The target was an HPt domain-containing protein from an unclassified Sulfurovum, and the sequence used may be just one domain of it.

Target sequence: MQKLIDETEAKAYVFLKEFGFEEDEIVPIVAKGKRDLETTLKNLEQMLSRPEAYSHDQADSILHALKGLLAQMGNKEKAEETEALREHPDRQKMLAWLERSRL

The binder was a nanobody of 118 residues, numbered sequentially along the chain and not by an antibody scheme.

Starting design: QVQLQESGGGLVQAGGSLRLSCAASAALSSFVVLGWYRQAPGKERAAAAAAFKGSGDWAADSVKGRFTISRDNAKNTVYLQMNSLKPEDTAVYYCAAVKESNIDKGYWGQGTQVTVSS

Computed backbone of the complex, before any changes:
């Protein structure tokens, strides 16, 4: 989670600057996006934590939200990875993706 | 291949209100960022207000509380409600957007003039 969050924070600064935001505007926009990303990643982790709690529909909804957050913060690669997880939904693949995001 | 078309600009007295419209040629849900930029005479173009798909609406400090974004999804149209207008709000206002499918390309409208007289 932290590696993905730090990477996305850095990309968001570049992306927003290129889209015409001022430095003092970027800071609070990125801070809000970072909090939303943290919350959404935590929700995914909780939903995946136990096999009996796994819901395909809920996982799909959370991954869709992650794609939007990652894309608006300029993390094109990770946004596409979340979409790929939605195409062939599998709890273990989602867990592996989350674990890679921690490192 | 997204087209954005602004309308609703004009001349207004200080303290007045205007509503700008931005009609998009694509569903609003396809955009990850959609916003309003303005360029005052002799200045760089600056963001005034924006809608982020994942994080919601944002407004620059200079317009916060006075400018509000709203949407009509059926018409693929985004609005900027501008209240308590000041002479320093005088600018050409542009609608701009980024699609979720390609965040490397920004789309821009032609602009609409807003003039606030004292």
């Amino acid at each position: 989670m932290q590696k993905l969050i730090d990477e996305t924070e850095a990309k968001a600064y570049v992306f927003l600057k290129e889209f015409g935001f001022e430095e003092d505007e970027i800071v609070p926009i990125v801070a809000k996006g970072k909090r939303d990303l943290e919350t959404t990643l935590k929700n995914l982790e909780q939903m995946l934590s136990r096999p009996e709690a796994y819901s395909h529909d809920q996982a799909d909804s959370i991954l869709h939200a992650l794609k939007g957050l990652l894309a608006q913060m300029g993390n094109k690669e990770k946004a596409e990875e979340t979409e790929a997880l939605r195409e062939h939904p599998d709890r273990q693949k989602m867990l592996a993706w989350l674990e890679r995001s921690r490192l | 291949q997204v087209q954005l078309q602004e309308s609703g600009g004009g001349l207004v007295q200080a303290g007045g209100s205007l509503r700008l419209s931005c009609a998009a040629s694509a569903a609003l849900s396809s955009f990850v960022v959609l916003g309003w930029y303005r360029q005052a005479p002799g200045k760089e173009r600056a963001a005034a207000a924006a809608a982020f798909k994942g994080s919601g609406d944002w407004a620059a400090d200079s317009v916060k509380g006075r400018f509000t974004i709203s949407r009509d999804n059926a018409k693929n149209t985004v609005y900027l409600q501008m209240n308590s207008l000041k002479p320093e709000d005088t600018a050409v206002y542009y609608c701009a957007a980024v699609k979720e499918s390609n965040i490397d390309k920004g789309y821009w409208g032609q602009g609409t003039q807003v003039t606030v007289s004292s």

The site was mostly helical. It included the target's nonpolar F15, L16, F19, F21 and I29, the stretch from H64 to K76 that contains Q72, and the charged E25, K32 and D36. All structures and binding effects described here were computed, and none was measured. Each variant was compared with the parent, meaning the best design up to that point.

The first variant changed K to D at position 53 in CDR2 and A to L at position 96 in CDR3. K53 had only grazed the target's H64 and Q72, while A96 lay against its F19. The predicted effect was strongly negative. No reliable binding pose emerged, so the contacts could not say whether the reversed charge or the added bulk was responsible.

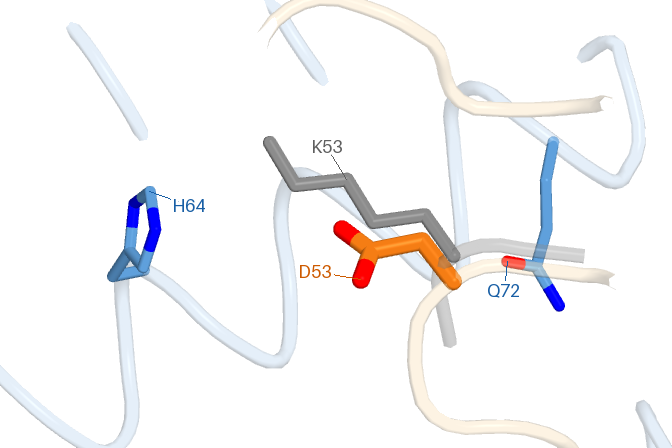
K to D at position 53 is shown near target H64 and Q72, with the old side chain gray, the new one orange and target residues blue. Here and below, any dashes link polar atoms that lie close in one sampled model; a bond that most other predictions lack is treated as absent in the text.

Next came F to I at position 52 and S to Y at position 55, both in CDR2. F52 had packed against the target's L16, F21, I29 and Q72, and S55 had hydrogen bonded to its K32, D36 and Q72. The variant ranked level with the parent, which was retained. I52 reached only target F21 and I29, while Y55 traded the hydrogen bonds for packing on target P28, I29 and K32. The new ring's contacts may have offset those lost.

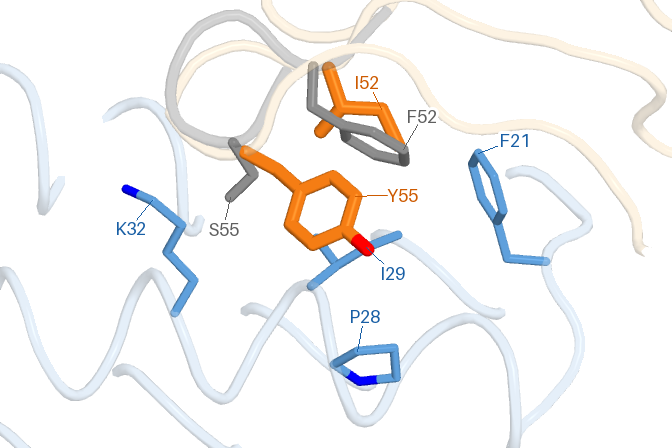
F to I at position 52 and S to Y at position 55 are shown by target F21, P28, I29 and K32, with the old binder overlaid on the new pose.

The same two residues, the packing F52 and the hydrogen-bonding S55, were then changed differently: F to Y at position 52 and S to I at position 55. This pair scored far below the parent and could not be placed confidently on the target. It may have been costly to put a hydroxyl into a nonpolar patch while removing one from beside polar partners.

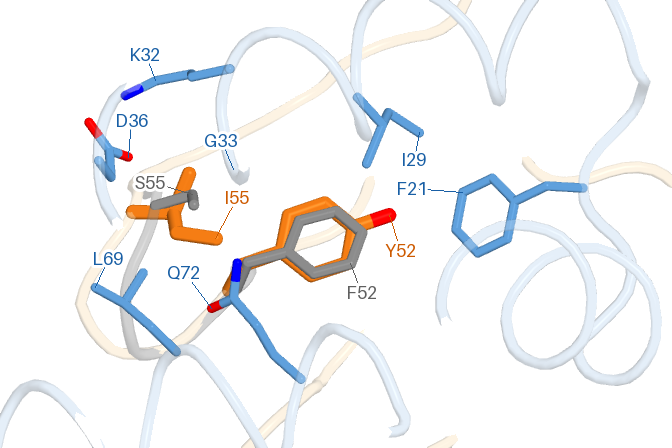
F to Y at position 52 and S to I at position 55 are overlaid on the parent's pose near target F21, I29, K32, D36 and Q72.

V to L at position 32 in CDR1 was combined with S to P at position 55. V32 had rested on the target's A71 and Q72, the latter also a hydrogen-bond partner of S55. These substitutions were expected to hurt badly, and the model found no dependable pose. Proline lacks both a hydroxyl and a backbone NH, so it may have disrupted the loop's polar contacts, although L32 could also have contributed.

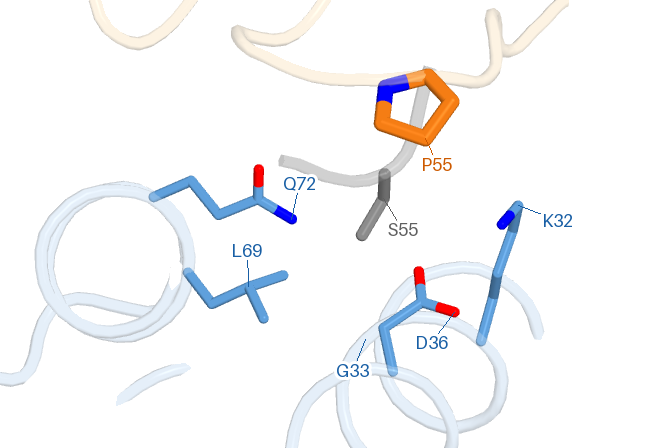
S to P at position 55 is overlaid on the parent's pose beside target K32, D36 and Q72.

Another variant changed V to W at position 32, next to target A71 and Q72, and S to D at position 55, where the serine bonded to target K32, D36 and Q72. It ranked much worse, with its placement unresolved. Tryptophan may have been too large for the valine's space, or the new carboxylate may have been repelled by target D36.

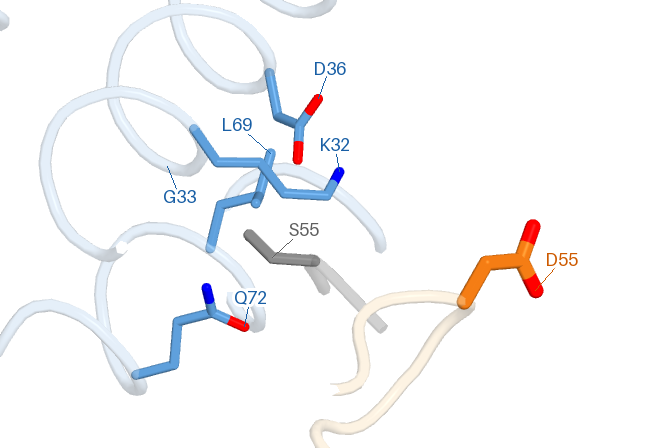
S to D at position 55 is overlaid on the parent's pose near target K32, D36 and Q72.

In CDR3, A to Y at position 96 was paired with E to D at position 100. The old residues had touched the target's F19 and K67, respectively. The predicted effect was negative, and the pose was uncertain. Both enlargements of position 96 had now accompanied losses, suggesting limited room there, though a shorter acid might also have struggled to reach target K67.

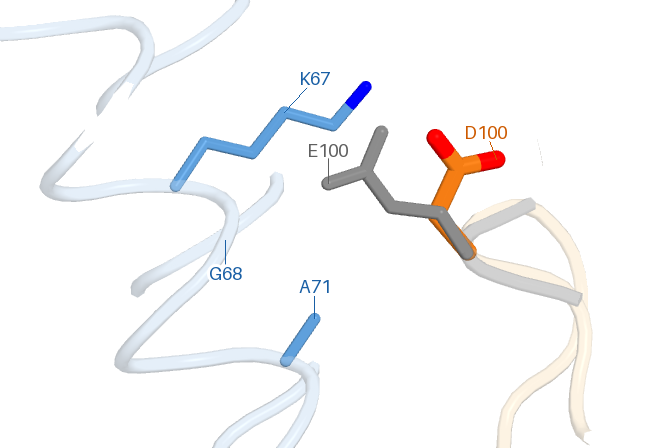
E to D at position 100 is shown with target K67, G68 and A71.

Two glycines were replaced next, G to Y at position 54 and G to A at position 106. G54 had made a backbone hydrogen bond to target Q72, and G106 had no consistent contact. The variant scored above the starting design and became the parent. Y54 kept the backbone bond and added packing on the target's G68, L69 and Q72, while A106 met target F19. Binder K53 gained a backbone bond to that same glutamine as S55 lost its own. A helix glycine such as target G68 leaves room for a flat ring, which plausibly helped, but the two substitutions were not tested separately.

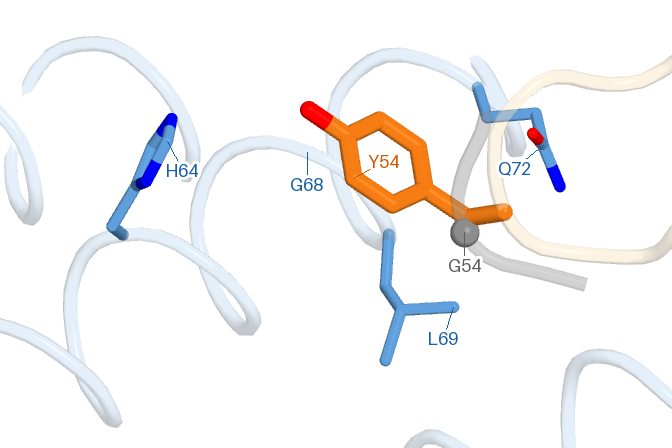
G to Y at position 54 is shown with target H64, G68, L69 and Q72.

Y to F at position 54 was then tried with W to S at position 58. Y54 had covered target G68, L69 and Q72, and W58 had spanned target F21, E25 and I29. The result ranked far worse than the parent and gave no trustworthy pose. Removing the broad tryptophan ring seemed the likelier cause, although the tyrosine's hydroxyl could have mattered too.

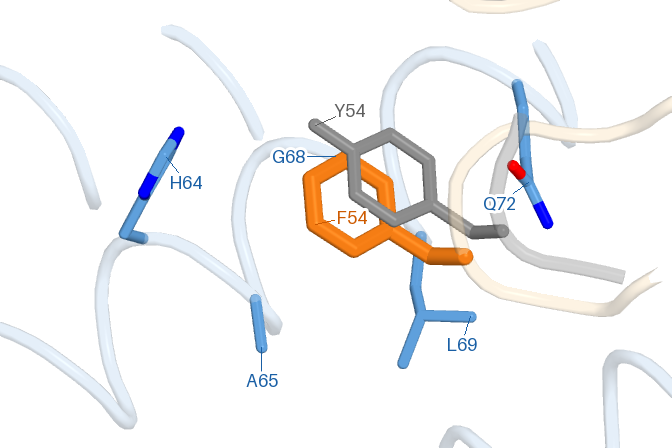
Y to F at position 54 is shown near target A65, G68, L69 and Q72.

The following variant carried V to L at position 33 and N to D at position 102. V33 had packed on the target's F15 and F19, and N102 had brushed its K76. This pair was expected to help and was carried forward. L33 only skimmed target F21, and D102 had no stable partner in this model. Binder I103 picked up target F15, but A96 and W108 came off target F19. The contacts did not explain the gain, though an acid near target K76 may have been electrostatically favorable.

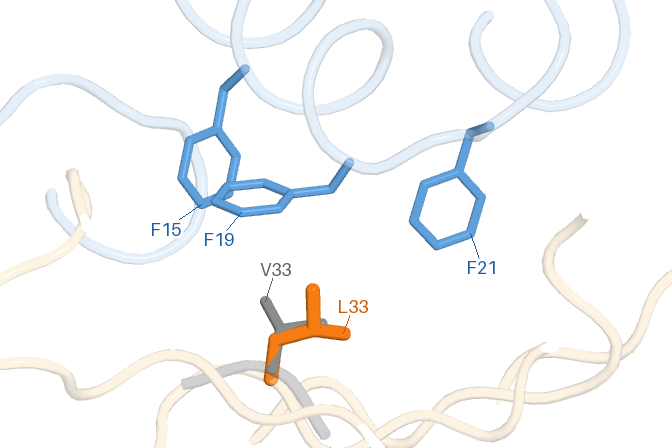
V to L at position 33 is shown among target F15, F19 and F21.

A to P at position 50 was combined with Y to R at position 54. A50 had been in marginal contact with target F21, while Y54 lay across target G68, L69 and Q72. The variant fell far below the parent in score. P50 packed on target F21, and R54 kept the tyrosine's partners while adding target A65. However, binder Y37 and K53 lost hydrogen bonds to target F19 and Q72, and W58 left target F21. The proline or the new charge may have unsettled the surrounding interface.

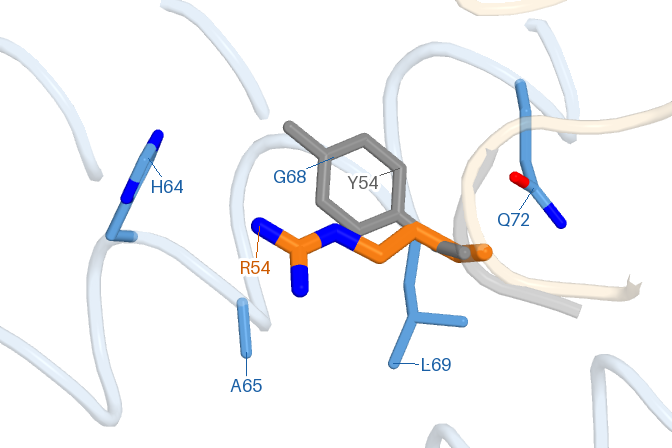
Y to R at position 54 is shown with target A65, G68, L69 and Q72.

Two leucines came next, K to L at position 53 and Y to L at position 54. Both old residues had backbone bonds to target Q72, and Y54 also packed there and on target G68 and L69. The predicted effect was negative. L53 contacted target F21 and I29, L54 moved from target G68 and L69 to I29, and binder F52 lost target L16 and F21. The loop appeared to have shifted, with the leucines displacing F52 from part of its patch.

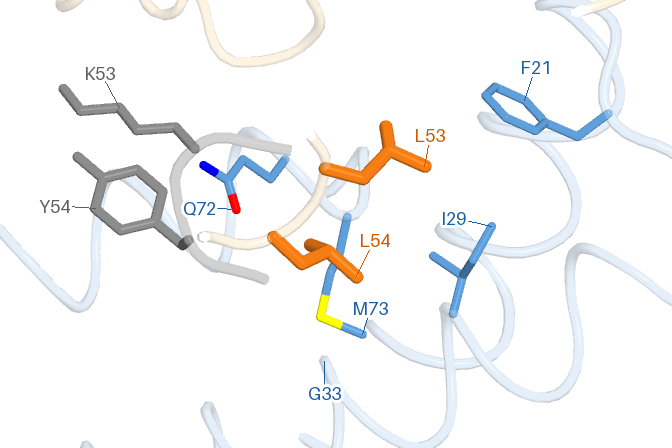
K to L at position 53 and Y to L at position 54 are shown by target F21, I29 and Q72, with the old binder overlaid on the new pose.

Three substitutions were then made together: D to N at position 57, V to N at position 98 and K to E at position 99. Only V98 had a steady contact, with target F19. The variant ranked better and took over as parent. N57 and E99 had no lasting contacts, and N98 lightly touched target F15 and F19. Elsewhere, the backbones of binder A47 and D61 bonded to target G20 and E25, and L33 settled on target F15, while E100 lost a salt bridge to target K67. The benefit may have come from a small reseating of the binder and could not be assigned to one substitution.

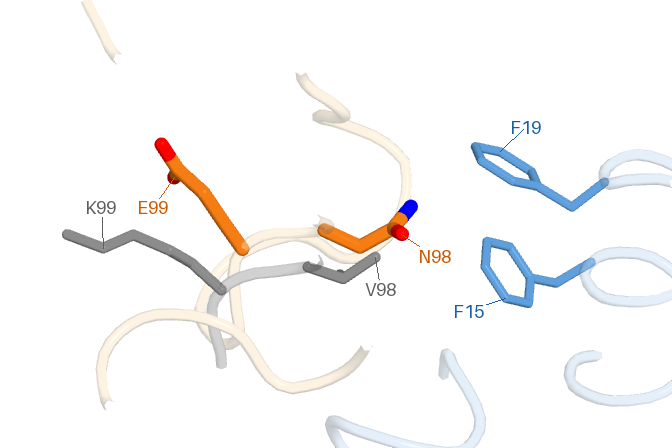
V to N at position 98 and K to E at position 99 are shown with target F15 and F19.

S to G at position 55 was paired with D to I at position 102. In this parent, S55 packed on target K32 and bonded to target Q72, and D102 formed a salt bridge with target K76. The changes were expected to hurt severely. G55 was left with only faint contact, I102 had no steady partner, and binder I103 slipped off target F15 and Q72. Losing two polar anchors at once was a plausible reason.

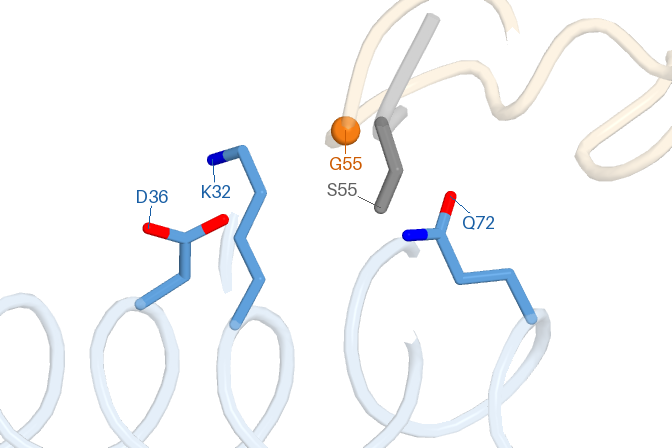
S to G at position 55 is shown beside target K32, D36 and Q72.

The next variant changed F to D at position 52 and Y to H at position 54. F52 had sat among target L16, F21, I29 and Q72, and Y54 on target G68 and Q72. It scored well below the parent, a large drop, with no convincing pose. Burying a carboxylate among nonpolar side chains was probably costly, and histidine's smaller ring may have added to the loss.

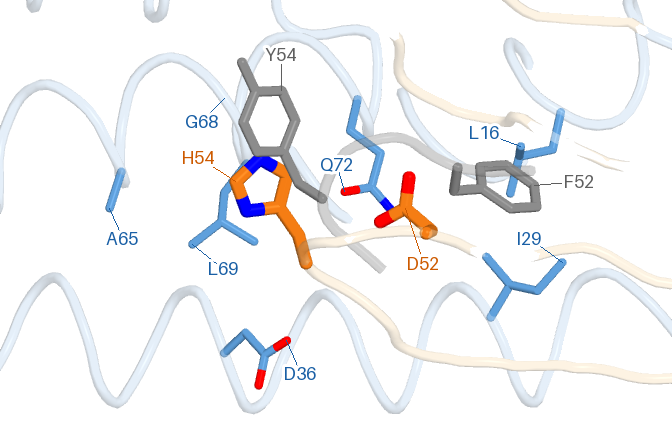
F to D at position 52 and Y to H at position 54 are shown near target L16, I29, G68, L69 and Q72.

Two CDR3 acids were neutralized, D to N at position 102 and D to A at position 104. D102 had paired with target K76, whereas D104 hardly reached target F15. This variant ranked worse. N102 held no steady contact, A104 merely brushed target K76, and binder D61 lost its backbone bond to target E25. The result was consistent with the lysine favoring a nearby negative charge.

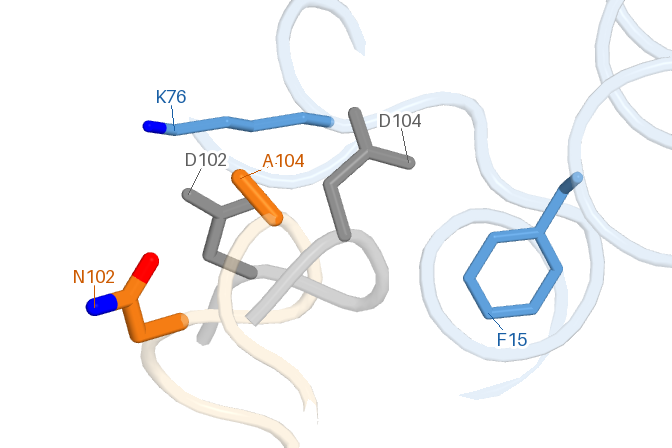
D to N at position 102 and D to A at position 104 are shown with target F15 and K76.

Y to S at position 54 and S to Y at position 55 swapped two neighbors. Y54 had packed on target G68 and Q72, and S55 had touched target K32 and bonded to Q72. The predicted effect of the swap was negative. S54 made backbone bonds to target K32 and Q72, and Y55 packed on target P28, I29 and K32. Since Y55 had appeared earlier in a neutral variant, the missing ring over target G68 seemed the likelier cost.

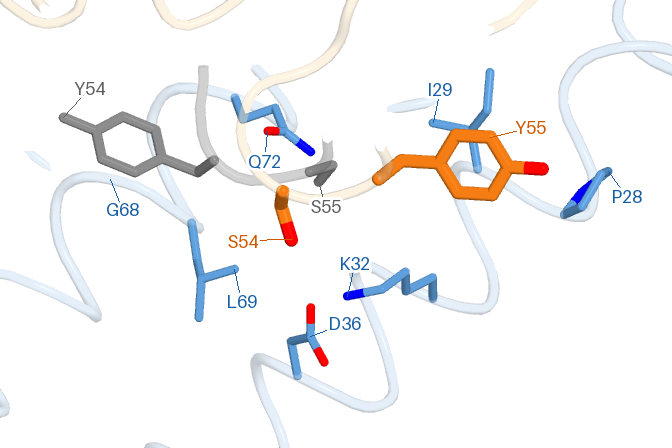
Y to S at position 54 and S to Y at position 55 are shown among target P28, I29, K32, G68 and Q72.

F to N at position 52 was tried with D to S at position 104. F52 had contacted target L16, F21, I29 and Q72, while D104 was barely within reach of target F15. The pair ranked far worse, and no pose could be assigned with confidence. Every polar replacement at position 52 had accompanied a large loss, which suggested that this patch needed a hydrophobic partner.

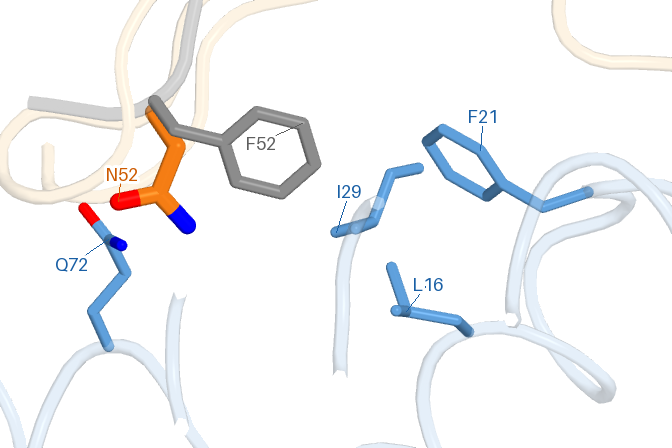
F to N at position 52 is overlaid on the parent's pose among target L16, F21, I29 and Q72.

S to R at position 30 was combined with S to T at position 55. S30 had no regular contact, and S55 packed on target K32 and bonded to target Q72. The variant scored above the parent and was kept. R30 made no steady contact either, and T55 preserved both of the serine's interactions. Binder Y54 regained target L69, and E100 recovered its salt bridge to target K67. Threonine may have steadied the loop while retaining a hydroxyl, though a contribution from R30 could not be excluded.

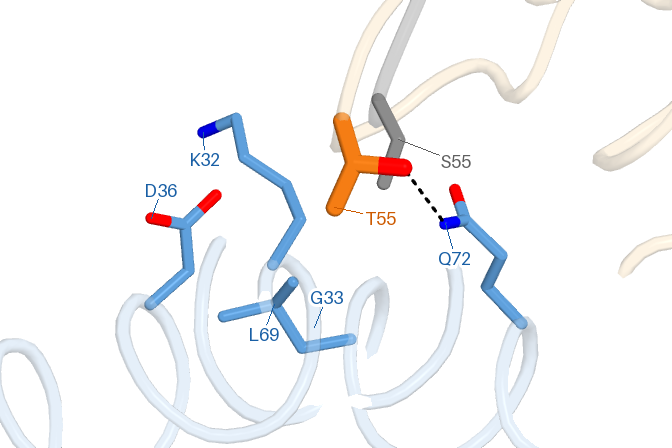
S to T at position 55 is shown with target K32, D36, L69 and Q72.

That variant was the best overall. It ranked far better than the starting design and had a confidently predicted interface. Its substituted residues were R30, L33, Y54, T55, N57, N98, E99, D102 and A106.

Final design: QVQLQESGGGLVQAGGSLRLSCAASAALSRFVLLGWYRQAPGKERAAAAAAFKYTGNWAADSVKGRFTISRDNAKNTVYLQMNSLKPEDTAVYYCAANEESDIDKAYWGQGTQVTVSS

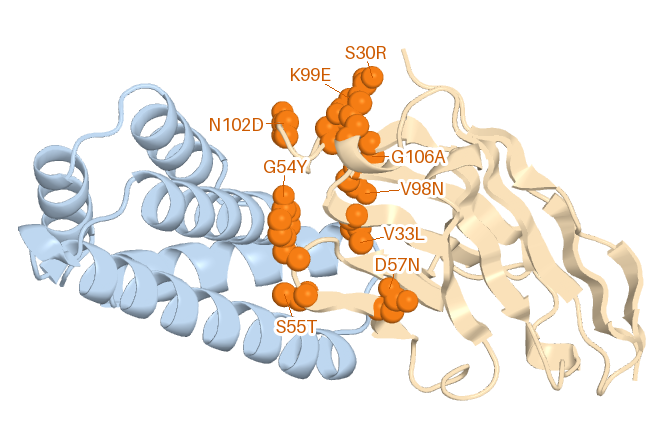
The whole final complex is shown with the target pale blue, the binder pale orange and the side chains that differ from the start as orange spheres.

The predictions favored an interface built on CDR2. They preferred a hydrophobic residue at binder position 52, with phenylalanine covering target L16, F21 and I29, and tyrosine at position 54 lying over target G68 and L69. At position 55 they favored a small hydroxyl side chain, which joined the backbones of positions 53 and 54 in bonding to target Q72. Binder W58 covered target F21 and I29, while L33, Y37, I103, A106 and W108 enclosed the target's F15 and F19. Acids at binder positions 100 and 102 matched target K67 and K76.

Because substitutions always came in groups, the cautions were also inferences. The predictions disfavored polar residues at position 52, replacing Y54 or W58, and removing the acid at position 102. They also argued against bulk at positions 32 and 96, and against glycine, proline, aspartate or isoleucine at position 55.